Student: The target is a DUF4873 domain-containing protein from Streptomyces, and the site spans several strands and neighbouring loops.

Its sequence is: MTERFTYSGSATIGGVQLPNVRLQENAPDGGLRSWEGSARFSASDTPEGFPGDLEGPQSVLIELPDGRTGQVLVTSIGFNGAHWSVGLLGTGPAPK

The starting antibody Fv, numbered sequentially along each chain, is: VH: EVTLKESGPALVKPTQTLTLTCTFSGFSLSTTDYTDGWIRQPPGKALEWLANILWDDDKHYNPSLKNRLTISKDTSKNQVVLTMTNMDPVDTATYYCARGDDDNEIVWGQGTMVTVSS VL: DIQMTQSPSSLSASVGDRVTITCLASEDIKKVVAWYQQKPGKAPKLLIYAAKYLQSGVPSRFSGSGSGTDYTLTISSLQPEDFATYYCQQSVSSSWTFGGGTKVEIK

Folding the sequences together gives this model.
Amino acid sequence: MTERFTYSGSATIGGVQLPNVRLQENAPDGGLRSWEGSARFSASDTPEGFPGDLEGPQSVLIELPDGRTGQVLVTSIGFNGAHWSVGLLGTGPAPK
Amino acid sequence: EVTLKESGPALVKPTQTLTLTCTFSGFSLSTTDYTDGWIRQPPGKALEWLANILWDDDKHYNPSLKNRLTISKDTSKNQVVLTMTNMDPVDTATYYCARGDDDNEIVWGQGTMVTVSS
Amino acid sequence: DIQMTQSPSSLSASVGDRVTITCLASEDIKKVVAWYQQKPGKAPKLLIYAAKYLQSGVPSRFSGSGSGTDYTLTISSLQPEDFATYYCQQSVSSSWTFGGGTKVEIK
Repeated sequence: MTERFTYSGSATIGGVQLPNVRLQENAPDGGLRSWEGSARFSASDTPEGFPGDLEGPQSVLIELPDGRTGQVLVTSIGFNGAHWSVGLLGTGPAPK
Repeated sequence: EVTLKESGPALVKPTQTLTLTCTFSGFSLSTTDYTDGWIRQPPGKALEWLANILWDDDKHYNPSLKNRLTISKDTSKNQVVLTMTNMDPVDTATYYCARGDDDNEIVWGQGTMVTVSS
Repeated sequence: DIQMTQSPSSLSASVGDRVTITCLASEDIKKVVAWYQQKPGKAPKLLIYAAKYLQSGVPSRFSGSGSGTDYTLTISSLQPEDFATYYCQQSVSSSWTFGGGTKVEIK
């Protein structure tokens, strides 16, 4: 039985609580485990403080509601005229 | 880069239905979410938003025009279509289509002038 | 339904002047505000998104600010090429409601 980290729900990223965050662990053949994620939400759900300075070269803290934590890079923030899309790349151990 | 072109009649008589088509061309690197919309501008006047259609077919209309507007899309033809019923001379305007996608850039068509007169 | 009230409707200014244009939303729009520049005969050009972020290629003399219902576009030192009409636009409700526009005329 192969355990893979996944998560779906809200998360606090760099101090900003984002809705609809999805996180998943990748285990490529013979390689190091990695994890990545995204958030996608309507403009009407824009969190206080978003987008702020989240996108950039610095890893930020991600906190799950149950207290698990990790480090992520916010790799992209896009807006399509109605919805925000956020790209996330894990930079340390997954929040297991 | 995606480009947009509006097409439809240049002249419409009062009470007729206007049908406008926005045709997308060029290569897009985005395969994800987008929002397509229609905006009009009467000569010398402000921009007025008409309708949006999202990638998942969710639709939103200007409330003052809602009963006259229908927006739809045909992804196989790369087209978005706006229908506006019961045209009146006050609806004379340049009509634009526009697309927003994940790169924070909204791309506008060049616009098409529609004149409503007898 | 969200209404955007833009002021002033027009203004005249000299090259080098600081120009300020305001938009008032009928309800909190959570900084989901864009500012556009439109020159005669052309489609609008995006200047500012998310209330304060400059679109690529836009000169730094343009800046945006605001929160809640009150938003502002500022041109710190007006240039001859800034003669245009400016519009604010909200997108918080998956609609694209525009303000009434501000025509900036160079003296």

Tutor: Every structure and binding outcome here is computed rather than measured.

Student: What does heavy-chain T to L at position 35 do?

Tutor: It is predicted to boost binding and becomes the running best. Threonine hydrogen-bonds to target N80, whereas leucine rests against G81 and A82, a loop that seems to suit nonpolar contact.

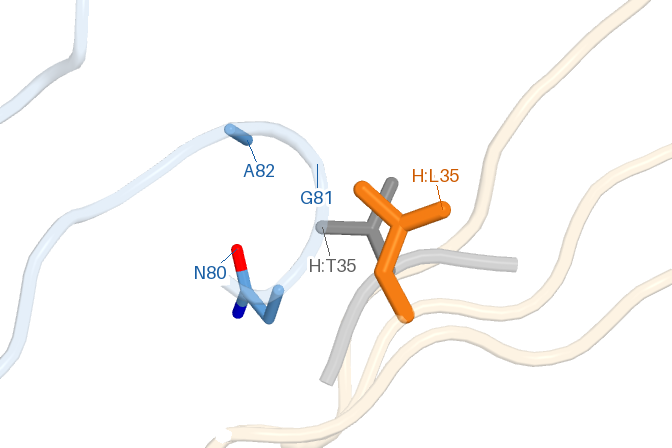
Heavy-chain T to L at position 35 beside target N80, G81 and A82, with the old side chain gray, the new orange and the target blue. Here and below, any dashes link polar atoms that lie close in one sampled model; a bond that most other predictions lack is treated as absent in the text.

Student: And heavy-chain D to G at position 33?

Tutor: Predicted affinity falls sharply. Aspartate forms a salt bridge with target R40, and the glycine variant cannot be placed reliably. In this background, that charge pair probably anchors the antibody.

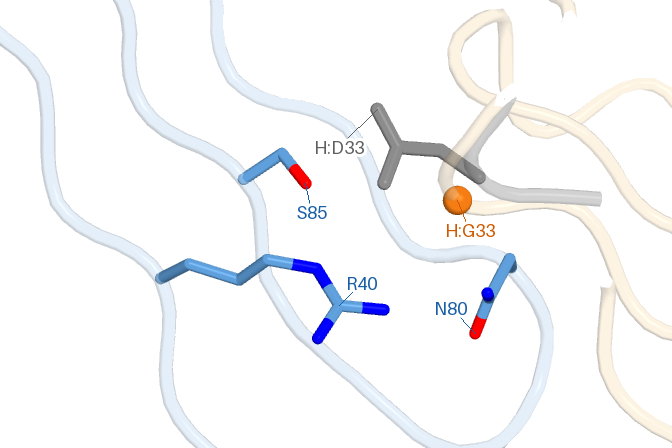
Heavy-chain D to G at position 33, overlaid on the earlier pose, near target R40 and N80.

Student: What about heavy-chain I to F at position 106?

Tutor: The modelled interaction gets stronger, so phenylalanine stays. Isoleucine has no lasting target contact and the ring only grazes target N80, so the contacts hardly explain the gain.

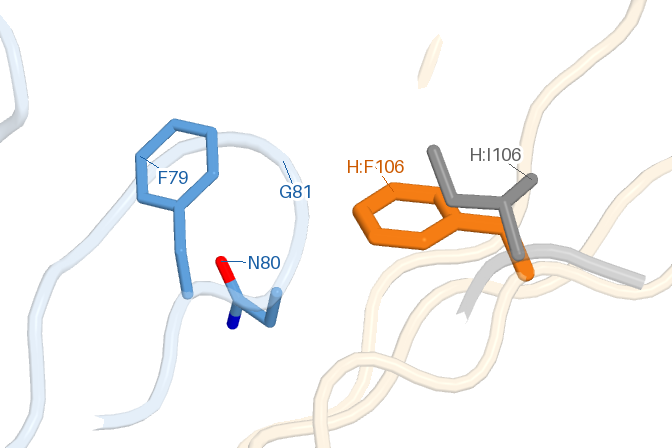
Heavy-chain I to F at position 106 near target F79, N80 and G81.

Student: Suppose heavy-chain D to G at position 33 accompanies light-chain K to S at position 52 and S to T at position 93?

Tutor: That is predicted to be severely damaging, leaving no dependable binding arrangement. Neither original light-chain residue steadily touches the target, so suspicion falls on losing the bridge to target R40.

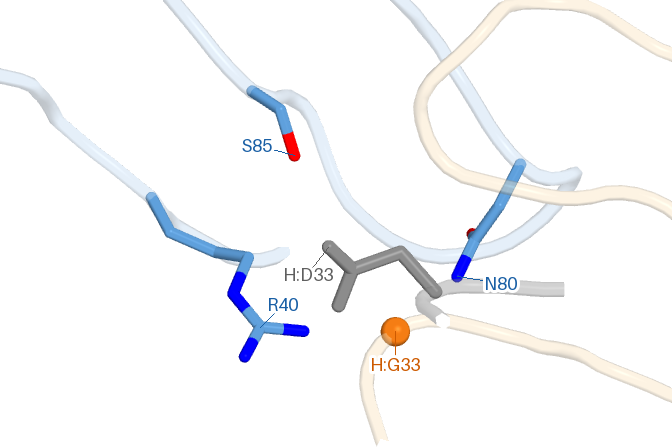
Heavy-chain D to G at position 33 with target R40, N80 and S85.

Student: How does light-chain S to F at position 91 fare?

Tutor: It is predicted to diminish binding greatly. Phenylalanine keeps serine's contact with target F79 and adds G81, but light-chain V92 loses its backbone hydrogen bond to target S44. The ring may crowd its own loop.

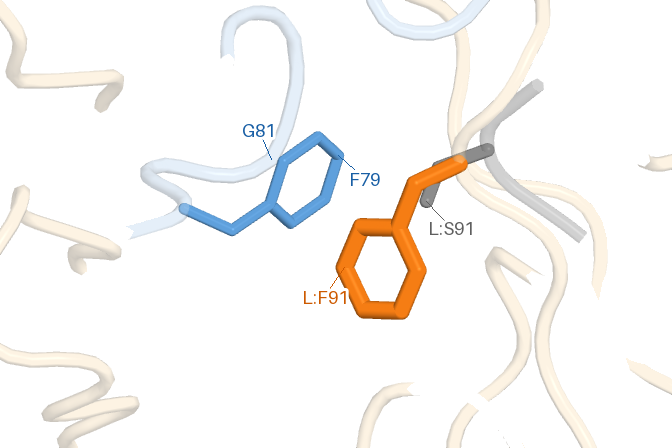
Light-chain S to F at position 91 beside target F79 and G81.

Student: What of heavy-chain T to S at position 32, D to G at position 33 and D to F at position 102?

Tutor: Together they are predicted to stabilize the complex, and all carry forward. Position 32 makes no steady contact either way. Glycine gives up the bridge to target R40 but keeps a backbone hydrogen bond to N80. At 102, aspartate's glancing contacts give way to a ring lying against target R40, F79, N80, H83, W84 and S85. That may offset the lost bridge, though the ring's contribution is not isolated.

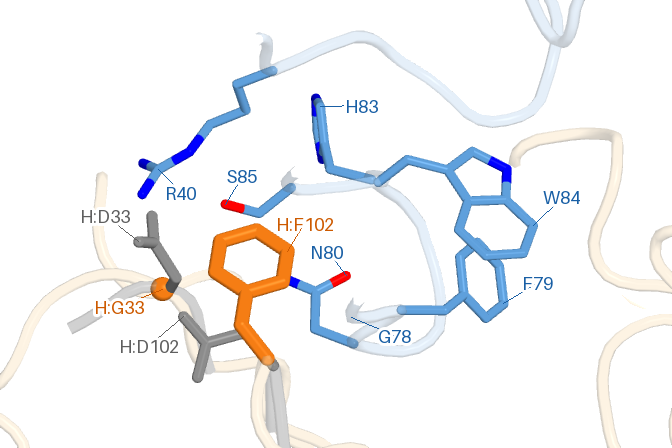
Heavy-chain D to F at position 102 and D to G at position 33 with target R40, N80 and W84.

Student: Then heavy-chain F to Q at position 102?

Tutor: The modelled interaction gets much weaker. Glutamine hydrogen-bonds to target R40 and S85, but these neutral bonds apparently cannot replace the ring's broad packing.

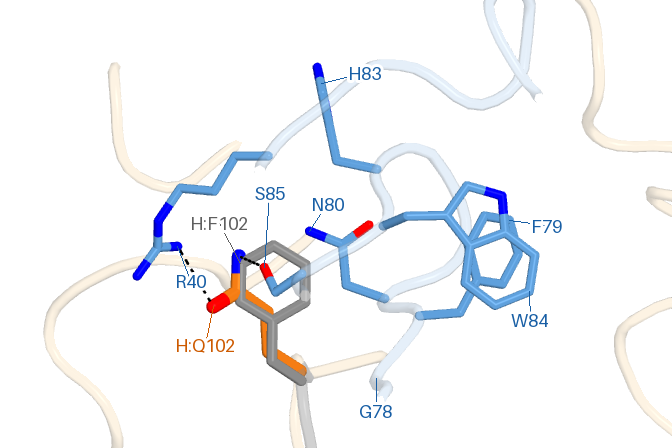
Heavy-chain F to Q at position 102 near target R40 and S85.

Student: And light-chain W to L at position 96?

Tutor: Predicted affinity falls steeply, and the antibody's placement becomes uncertain. Tryptophan covers target G81 and hydrogen-bonds to its backbone. Leucine has neither the flat ring nor the donor, which probably explains the loss.

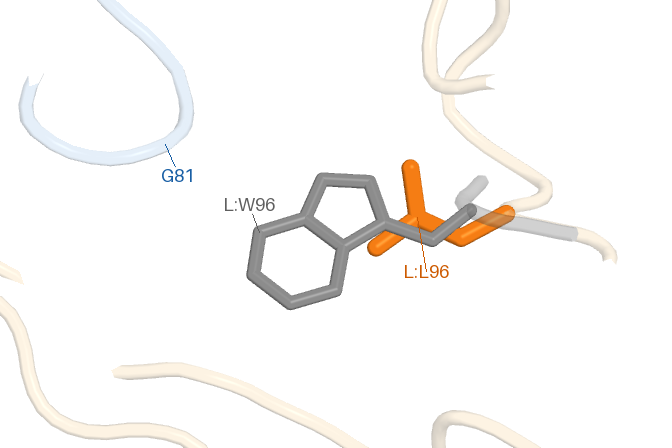
Light-chain W to L at position 96, overlaid on the earlier pose, beside target G81.

Student: What happens with heavy-chain D to I at position 36 and F to D at position 102?

Tutor: The pair is predicted to be advantageous and becomes the running best. Aspartate trades the ring's broad packing for a salt bridge to target R40, still touching S85. Heavy-chain L54 gains contact with target A82 and H83, and heavy-chain W55 with target H83. Neither residue at 36 steadily touches the target, so any contribution there is presumably indirect.

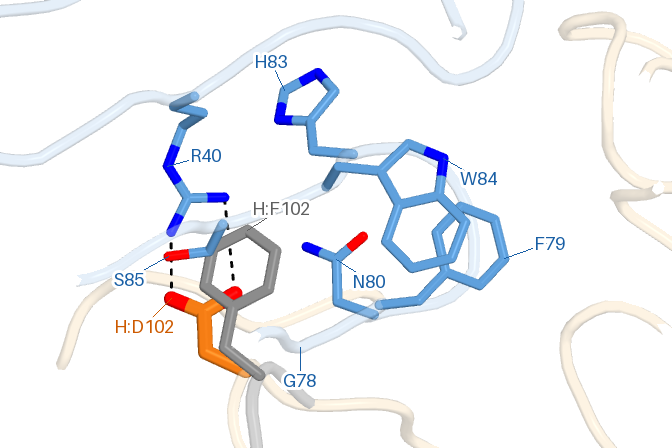
Heavy-chain F to D at position 102 with target R40, H83 and S85.

Student: How about heavy-chain Y to Q at position 34 and D to N at position 102, with light-chain V to I at position 92?

Tutor: This variant is predicted to destabilize the complex badly. Glutamine loses tyrosine's faint touch on target N80, while isoleucine keeps the backbone bond to target S44 and adds packing. Asparagine still meets target S85 but cannot form the R40 salt bridge, a plausible but unisolated cause.

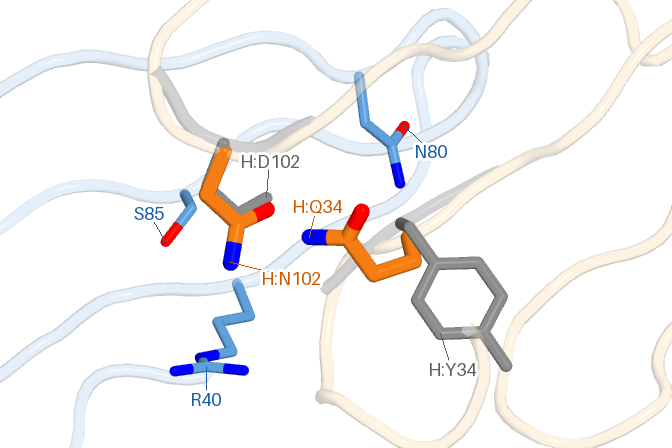
Heavy-chain D to N at position 102 and Y to Q at position 34 near target R40, N80 and S85.

Student: And heavy-chain G to H at position 33 and G to K at position 100, with light-chain S to V at position 91?

Tutor: Predicted affinity falls a long way, and no trustworthy pose emerges. Both glycines sit by target N80, and the serine against F79. Larger residues may not fit, though the blame cannot be apportioned.

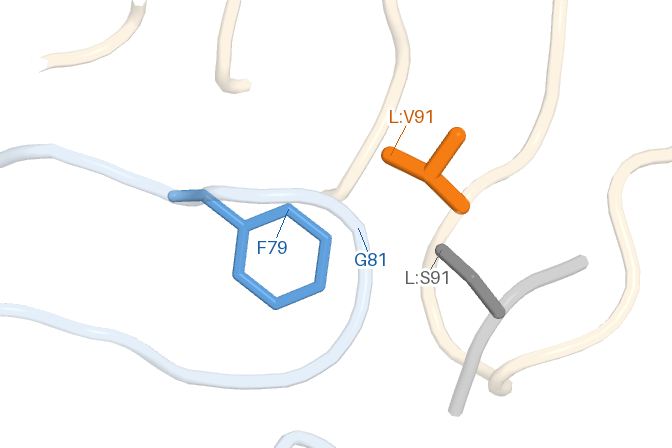
Light-chain S to V at position 91 beside target F79 and G81.

Student: What about heavy-chain W to Q at position 55 with D to L at position 102?

Tutor: The modelled interaction gets weaker. Glutamine loses tryptophan's packing against target R40 and H83, and leucine touches target N80 and S85 without the salt bridge. A new bridge from light-chain K52 to target D53 apparently fails to make up for releasing R40.

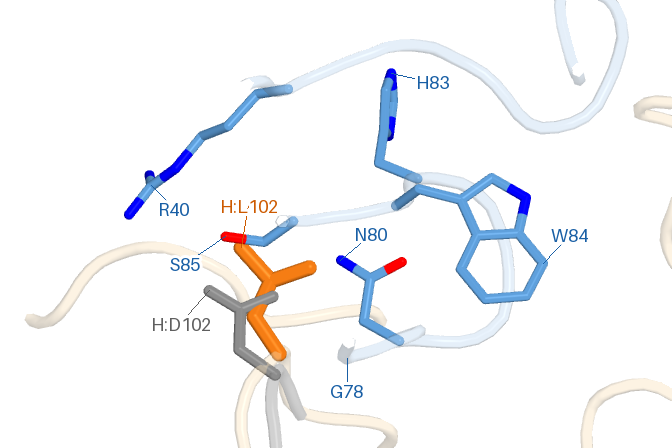
Heavy-chain D to L at position 102 near target R40, N80 and S85.

Student: And heavy-chain D to S at position 102 alone?

Tutor: It is predicted to diminish binding substantially. Serine merely brushes the target, the bridge to target R40 disappears, and heavy-chain L54 and W55 let go of target H83. Serine probably suffers from offering neither aspartate's charge nor phenylalanine's broad surface.

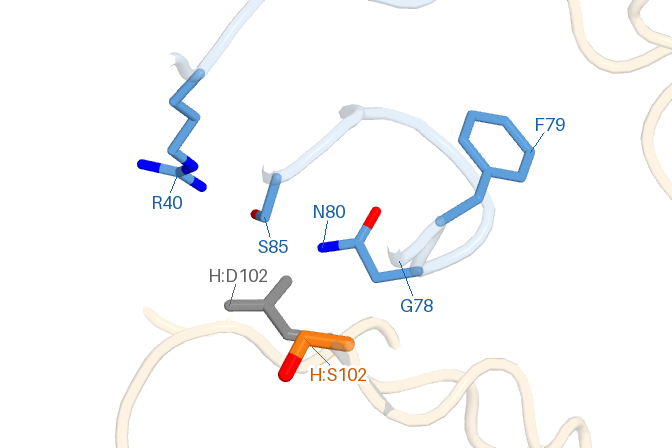
Heavy-chain D to S at position 102 with target R40, G78 and S85.

Student: How do heavy-chain L to D at position 54 and F to Y at position 106 fare?

Tutor: They are predicted to destabilize the complex. Where phenylalanine only skims target N80, tyrosine settles against it and hydrogen-bonds to the backbone of target F79. However, aspartate gives up leucine's contacts with target A82 and H83, and heavy-chain W55 also leaves H83. The lost packing may outweigh the new bond, but the two substitutions are not tested separately.

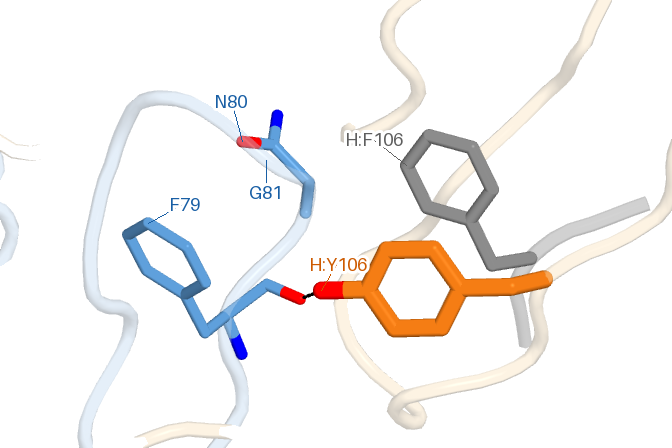
Heavy-chain F to Y at position 106 near target F79, N80 and G81.

Student: What does heavy-chain L to G at position 35 do?

Tutor: It is predicted to be highly damaging, with no reliable placement of the antibody. Leucine lies across target N80, G81 and A82, and glycine probably leaves that loop unsupported.

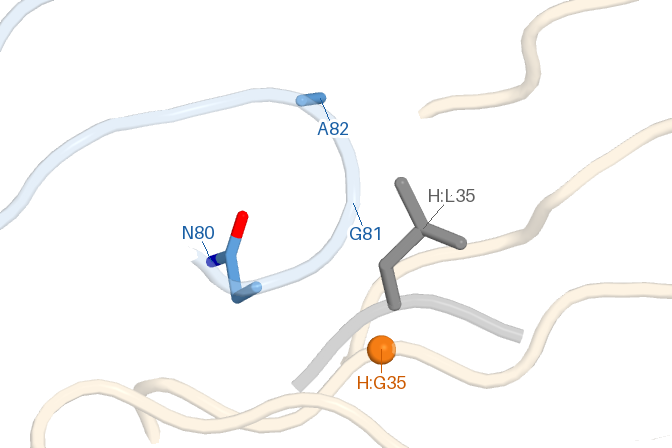
Heavy-chain L to G at position 35 beside target N80, G81 and A82.

Student: And heavy-chain D to S at position 102 with F to P at position 106?

Tutor: The modelled interaction gets far weaker. Serine touches target G78 in place of bridging to R40, and proline loses the ring's slight contact with target N80. The antibody shifts, and heavy-chain N104 loses its hydrogen bond to the backbone of target I77. Serine alone is already predicted to be very damaging, so proline's share is unclear.

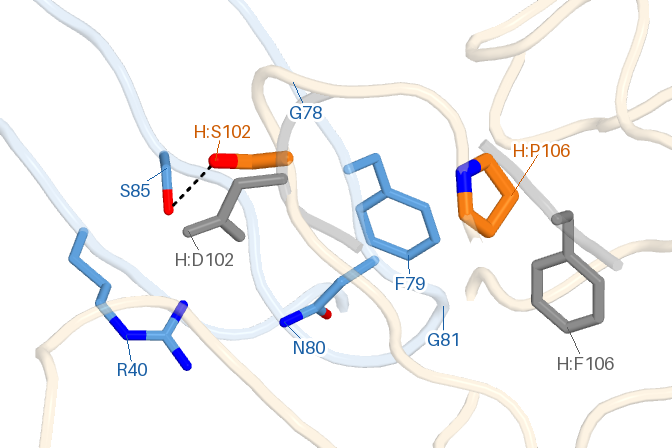
Heavy-chain D to S at position 102 and F to P at position 106 with target R40, G78 and N80.

Student: What about light-chain K to L at position 30 and A to F at position 50?

Tutor: Predicted affinity falls markedly. Leucine loses lysine's hydrogen bond to the backbone of target S44 and its contact with T46. Phenylalanine meets target W84 as alanine does, but the antibody moves, separating heavy-chain W55 from target R40 and heavy-chain D102 from target S85. The lost anchor, the added bulk or both could be responsible.

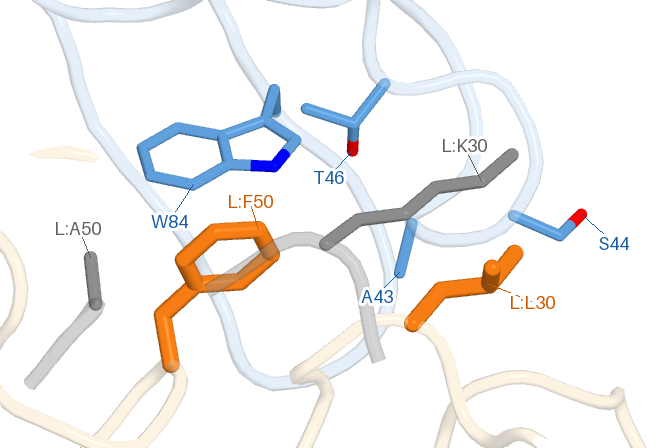
Light-chain A to F at position 50 and K to L at position 30 near target S44, T46 and W84.

Student: Which design comes out best overall?

Tutor: The one with heavy-chain T to S at position 32, D to G at position 33, T to L at position 35, D to I at position 36 and I to F at position 106, with position 102 back at its original aspartate. It is predicted to bind far better than the start, with a confidently modelled interface.

Its sequence is: VH: EVTLKESGPALVKPTQTLTLTCTFSGFSLSTSGYLIGWIRQPPGKALEWLANILWDDDKHYNPSLKNRLTISKDTSKNQVVLTMTNMDPVDTATYYCARGDDDNEFVWGQGTMVTVSS VL: DIQMTQSPSSLSASVGDRVTITCLASEDIKKVVAWYQQKPGKAPKLLIYAAKYLQSGVPSRFSGSGSGTDYTLTISSLQPEDFATYYCQQSVSSSWTFGGGTKVEIK

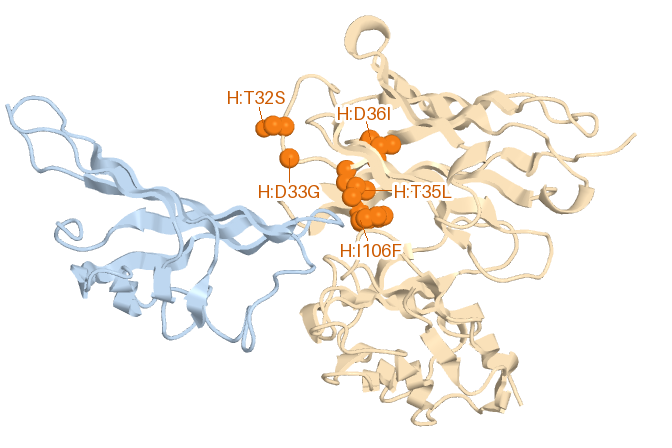
The whole final complex, with the target pale blue, the antibody pale orange and the side chains that differ from the start as orange spheres.

Student: So what does this target want from a binder?

Tutor: The predictions favor a partner for target R40, best supplied here by heavy-chain D102 in the company of heavy-chain G33 and I36. Phenylalanine at 102 appears to be a workable alternative. They favor nonpolar cover for target N80 through H83 from heavy-chain L35, L54 and W55, with heavy-chain F106 nearby and light-chain W96 over target G81. Heavy-chain N104 and light-chain K30, Y53 and V92 add hydrogen bonds to the target's backbone.

They disfavor removing the acid that pairs with target R40 without a replacement, putting a neutral polar residue at heavy-chain 102, and shrinking heavy-chain L35 or light-chain W96. Bulk is best avoided at light-chain 91, and possibly at light-chain 50 and heavy-chain 33 and 100, though those are enlarged only alongside other substitutions.